The target was a DUF2147 domain-containing protein from Pseudovibrio. Its binding site lay across several strands and adjoining loops, where hydrophobic side chains sat among lysines. The binder was a 73-residue minibinder. All structures and outcomes here were computed rather than measured, so every statement about binding is a prediction.

Target sequence: MIRFLNASIKRLSIALSLFLLSYLHSFAGDPTGVWLRASGTSKIKITKCGEAYCGHLAWVKDPRNDIHNPDKSKRNRPLRGIQTVIDMKPDGENSWSGSLYNALDGKTYKGKMKLLSANKLSLKGCVLGGLICKGENWTRTQ

Starting design: QNEKDAEKIIKILRFFRAIFLARKKNGNGEDSEKTKKLEEKFEELLEFFESKLFDEDGDFDVDFEEFFEFFAQ

The two are predicted to dock like this:
Amino acid sequence: MIRFLNASIKRLSIALSLFLLSYLHSFAGDPTGVWLRASGTSKIKITKCGEAYCGHLAWVKDPRNDIHNPDKSKRNRPLRGIQTVIDMKPDGENSWSGSLYNALDGKTYKGKMKLLSANKLSLKGCVLGGLICKGENWTRTQ
Amino acid sequence: QNEKDAEKIIKILRFFRAIFLARKKNGNGEDSEKTKKLEEKFEELLEFFESKLFDEDGDFDVDFEEFFEFFAQ
């Protein structure tokens, strides 16, 4: 009687462990949401765009126009609503690469983002094919 | 990682820029495709370190071994 119960408990324990491992694997991080920049002066809403992730300025502390944009026809548009995180495609676990538009200089950099935790996102803008980067961390607000 | 590290890198880059421009002048303005590409990449790097991307509080991530190998080509 006890030996049969122990065998059934071992099989149930193995099945539960496999289910828990599958469940933990399914908790890969999701970068969608609203993120506050390290400076506190803007929030970026990240959404899925096809197979990638994209981000738009959802809020800016000091409303301004996109005056440094290389396209002169875009220089009178407000910063709120512009895309700053461009086509971030998976390049590893909780890690993506694409492009970042910096409205302060009107330049687009090679971008990398990595979800460090559920509420902390690393953003890097890079040159020389990604060899040299500047970065900061964003904090989830939504 | 701080503004002092970024300032040191900018000073080093300006020094190499001055050497590069002096070498180009002493070559009597002869340009090759390799020289033009290197000049463009050097200016891109200097502009990047001086840029306001992520404000002054951003962290730099530089692999100095790959950096010096890039300029040794």

In the starting model, binder F48 on helix 2 rested against target Y109, G125, V127, I132, C133 and K134. Binder L53 and F54 extended the interface from the following loop, while binder D59 and D61 paired their strand with the target backbone at G135 and C133. This design served as the current lead until a variant surpassed it. All replacements were in the binder.

Trial 1 combined F48E and L53W and was predicted to be strongly deleterious. No reliable complex emerged. Both original side chains had touched target Y109, G125 and K134. Burying a carboxylate in place of the phenyl ring was probably costly, and tryptophan may have crowded the leucine's space.

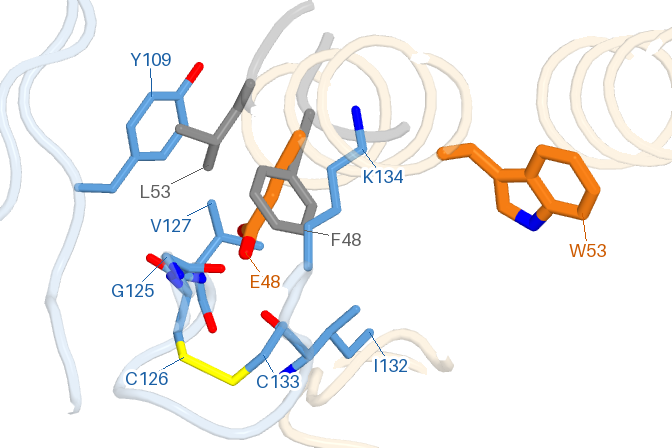
F48E and L53W laid onto the earlier pose near target Y109, V127 and I132, with old side chains gray, new ones orange and target residues blue. In every panel, a dashed line is a polar contact in that particular model; the text goes by what most predictions agree on, which may be fewer bonds.

Trial 2, with F48L, D59E and F60Y, was predicted to be neutral, leaving the current lead in place. Binder L48 no longer reached target Y109 or G125 but still covered V127, I132, C133 and K134, apparently preserving enough hydrophobic contact. Binder E59 kept the backbone hydrogen bond to target G135, and Y60 lay against target K134 as phenylalanine had.

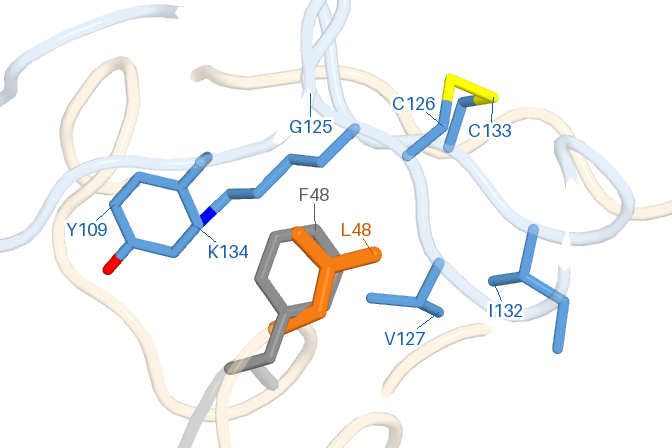
F48L beside target Y109, V127, I132 and K134.

In trial 3, F54Y and F60W were expected to hurt, and the variant could not be placed with confidence. Binder F54 had nestled among target L123, K124, K134, G135 and E136, where an added hydroxyl may have fitted poorly. The larger ring at binder position 60, next to target K134, could also have contributed.

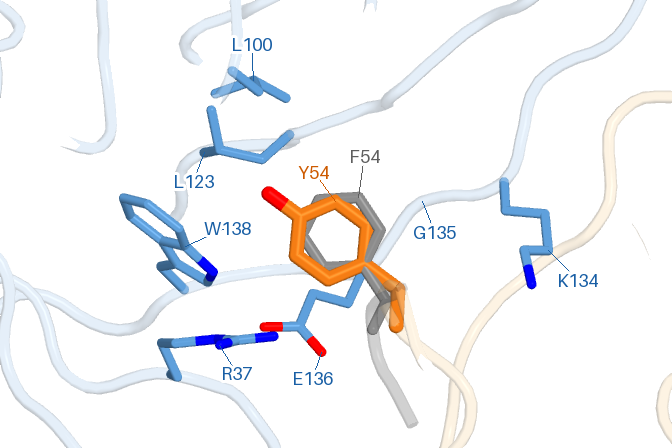
F54Y among target L123, K134, G135 and E136.

Trial 4 paired K52G with F60Y and was computed to be favorable, becoming the current lead. Binder K52 had leaned on target L104, which glycine only grazed, while Y60 stayed against target K134. That lysine lost its hydrogen bonds with binder S51 but gained a backbone hydrogen bond with L53 and a salt bridge with D55. Glycine's conformational freedom may have let the loop settle differently.

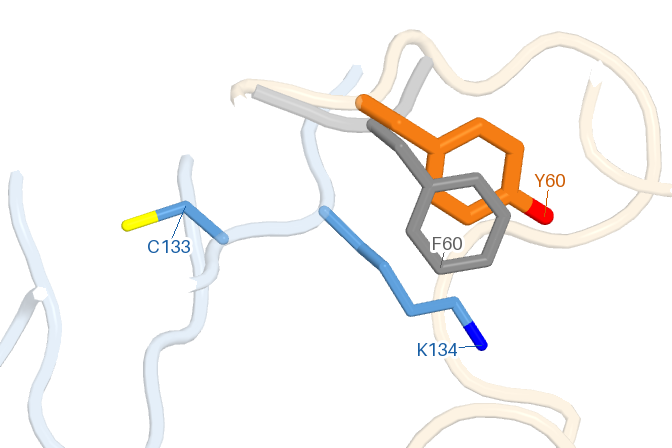
F60Y next to target C133 and K134.

Trial 5 introduced E44A, F54N and D59Y, which were predicted to diminish binding sharply. The complex had no dependable pose. Alanine shortened a side chain that had touched target V127, and tyrosine altered the strand opposite target G135. Small, polar asparagine probably could not replace the broad contact of binder F54, which included target L100 and L123.

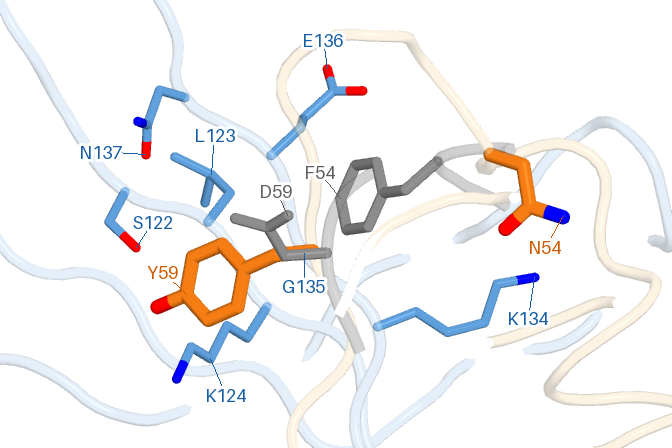
F54N and D59Y laid onto the earlier pose near target L123, K124, G135 and E136.

For trial 6, E39K and D59E were predicted to boost binding greatly, and both were carried forward. Binder position 39 had no persistent target contact before or after, and position 59 kept its backbone bond to target G135. Elsewhere, binder E44 gained packing and a hydrogen bond with target L128, while F48 lost its backbone bond to target K134. These shifts did not clearly explain so large a gain.

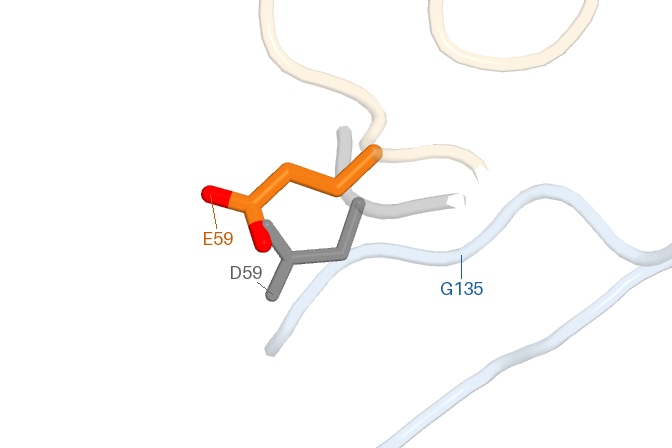
D59E beside target G135.

Trial 7 tested Y60D with F70L and was predicted to be very harmful. Aspartate lost the tyrosine's contact with target K134 despite its complementary charge, and leucine only brushed target L131, on which binder F70 had packed. Binder D55 also lost its salt bridge to target R37. The loss of aromatic surface was a plausible cause.

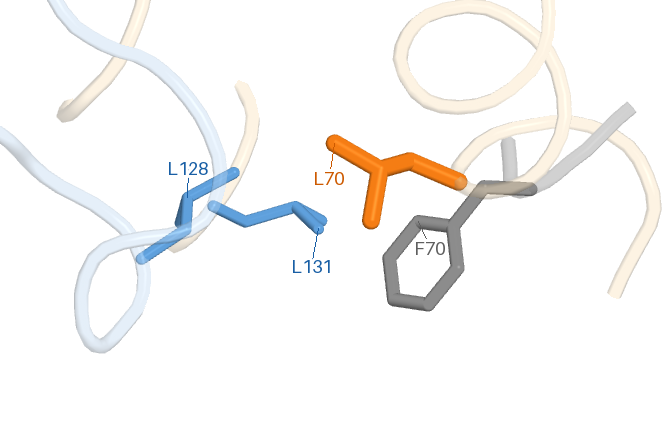
F70L near target L128 and L131, with the old binder laid onto the new pose.

K41Q, L45F and D57E, in trial 8, were expected to help and gave the new current lead. On helix 2, binder Q41 still touched target L128, and F45 offered target I132 a larger hydrophobic face. In the loop, binder position 57 moved from target S39 to A38, and F54 picked up target R37 and L100, although D55 lost some polar contacts. Fuller packing may have helped, but no single replacement could be credited.

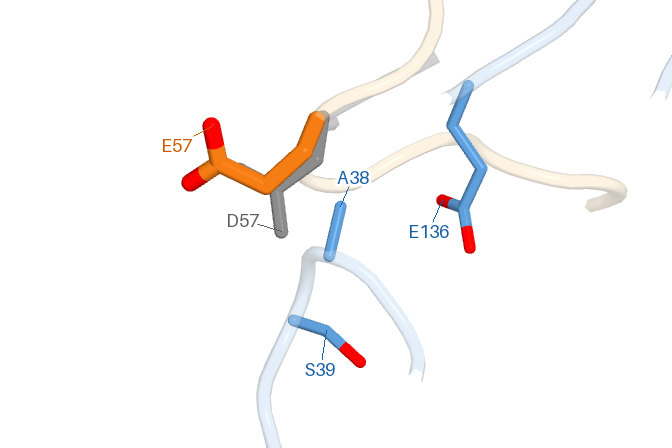
D57E near target A38, S39 and E136.

Trial 9 made G52S and V62A, a pair computed to be highly unfavorable. Serine added a hydrogen bond to target N102 and packed on L104, but binder S51 lost its bond to N102 and D55 its salt bridge to target K134. Alanine scarcely reached target I132, which valine had covered. The new contacts apparently did not compensate for a rearranged loop and thinner packing.

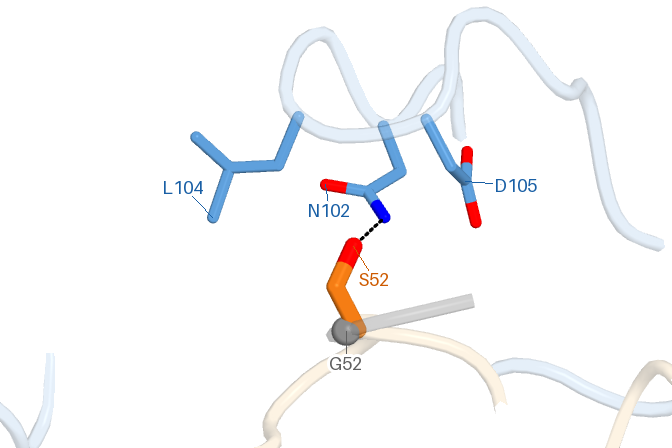
G52S beside target N102, L104 and D105.

In trial 10, F48M and E57L were predicted to be strongly deleterious, with no trustworthy pose. Flexible methionine may have filled the space between target Y109 and I132 poorly, though the earlier tolerance of leucine suggested a ring was not essential. E57L also put a hydrophobic side chain on the loop near target A38, so the cause remained uncertain.

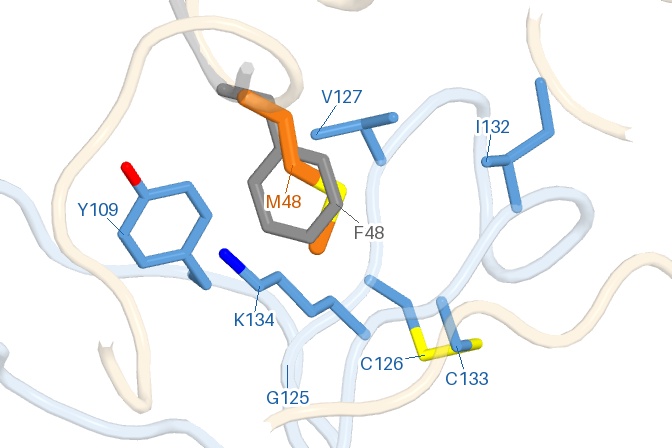
F48M among target Y109, V127, I132 and K134.

Trial 11 brought together K34V, E56D and Y60W and was predicted to be harmless, without displacing the current lead. Binder position 34 remained off the interface, and the shorter D56 lost contact with target S39. Tryptophan lay on target I132 and K134 as tyrosine had, which made F54Y the likelier problem in trial 3.

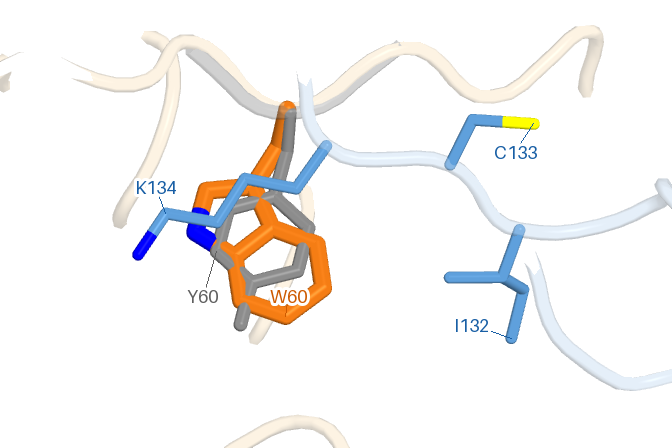
Y60W against target I132, C133 and K134.

The replacements of trial 12, I12T, F45L and L53V, were expected to hurt considerably. Threonine on helix 1 gave up the isoleucine's contact with target I132, while L45 kept I132 and added L128. Binder V53 retained target N102 and the backbone bond to K134 and added L104, but binder S51 lost N102 and Y109. Less hydrophobic bulk around I132 or a β-branched residue in the loop may have been responsible.

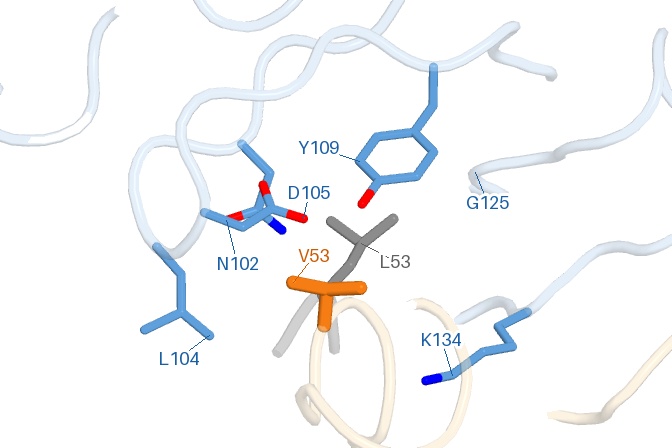
L53V near target N102, L104, Y109 and K134.

Trial 13 carried L53H, E56N and E59Q and was computed to be very unfavorable. No pose was well supported. Histidine put a polar ring where leucine had met target N102. The amides, at positions facing target S39 and G135, removed negative charge, which may have mattered near a lysine-rich site.

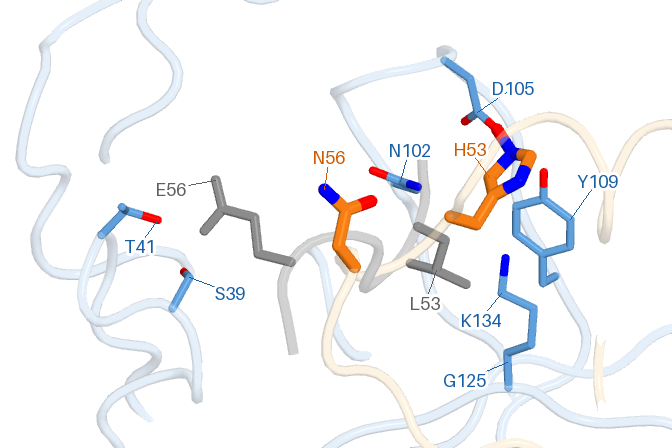
L53H and E56N near target S39, N102, Y109 and K134.

With F48Y and F54M, trial 14 was predicted to diminish binding severely, and the binder's placement became uncertain. Both phenylalanines had made extensive contact, on either side of target K134. A hydroxyl may have been hard to accommodate at binder position 48, and methionine lacked the flat face that F54 had presented near target L123.

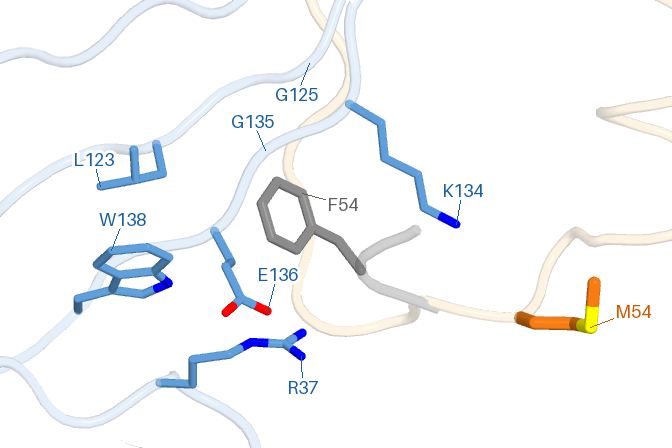
F54M laid onto the earlier pose among target R37, L123, K134 and E136.

Trial 15 combined I12Q, G52L and V62I and was predicted to be highly harmful, yielding no credible complex. Binder I12 and V62 had both packed on target I132, and the replacements made one polar and the other larger. Leucine, like serine before it, may also have restricted the glycine-containing loop near target L104.

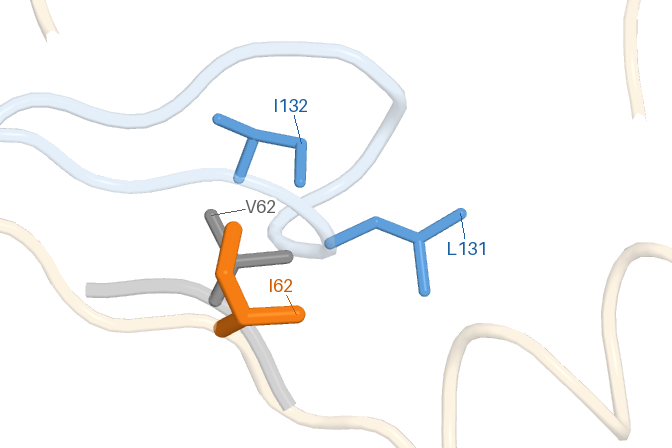
V62I beside target L131 and I132.

In trial 16, E47W, S51L and Y60M were expected to hurt badly. The modeled arrangement was again unreliable. Tryptophan could not form the salt bridge that binder E47 had made with target K107. Leucine may have been too bulky where serine had fitted against target N102 and Y109, and methionine removed the ring over target K134.

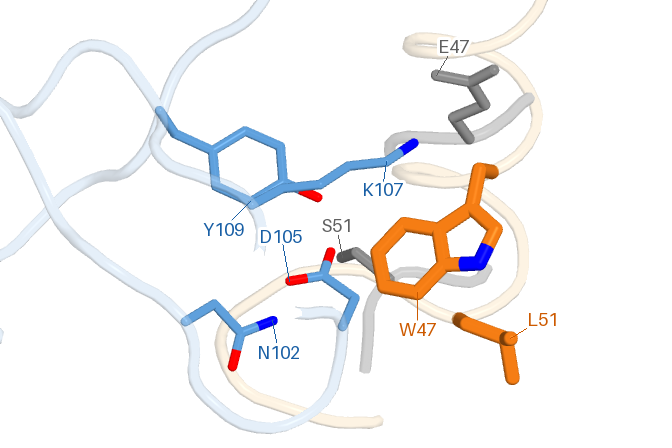
E47W and S51L near target N102, K107 and Y109.

Trial 17, comprising R14K, E47D and E57G, was predicted to be neutral and was not carried forward. Binder position 14 stayed clear of the target, and D47 preserved the salt bridge with target K107, suggesting that charge mattered more than length. Glycine lost target A38 and only skimmed E136, with little apparent cost.

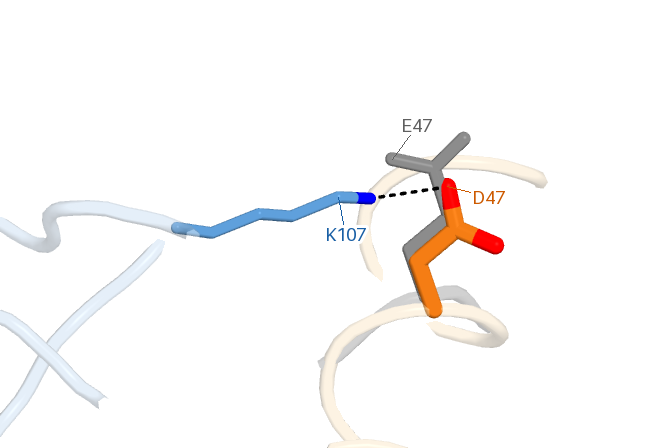
E47D beside target K107.

The best design overall came from trial 8. It carried E39K, K41Q, L45F, K52G, D57E, D59E and F60Y, had a confidently modeled interface, and was predicted to bind far better than the start.

Final design: QNEKDAEKIIKILRFFRAIFLARKKNGNGEDSEKTKKLKEQFEEFLEFFESGLFDEEGEYDVDFEEFFEFFAQ

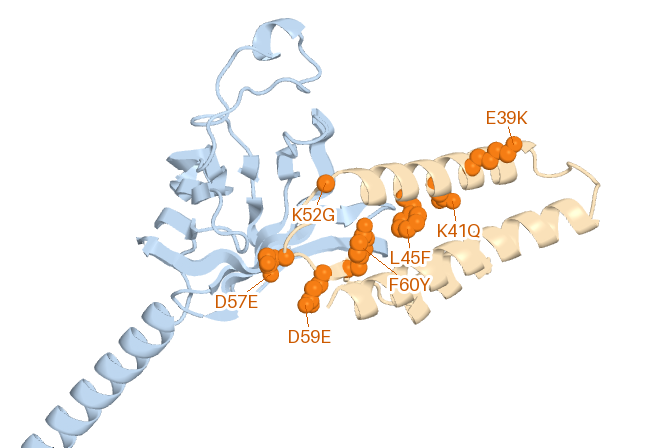
The final complex, with the target pale blue, the binder pale orange and side chains that differ from the start as orange spheres.

Because replacements always came in groups, the preferences at individual positions remained inferences. The predictions favored phenylalanine at binder positions 48 and 54, against the target's Y109/V127/I132 and L100/L123 surfaces, with leucine tolerated at 48. They favored hydrophobic cover for target I132 and L131 from binder I12, F45, V62, F67 and F70, and an aromatic residue at binder position 60 over target K134.

Around that core, the models favored small S51, flexible G52 and leucine at 53 in the binder. Acidic binder residues at 47, 55 and 61 met target K107, K134 and K124, and positions 59 and 61 supplied backbone pairing, while 56 and 57 tolerated some shortening. The predictions argued against polar groups or methionine at 48 and 54, added bulk at 51 and 52, exchanging L53, and trimming the hydrophobic side chains around target L131 and I132.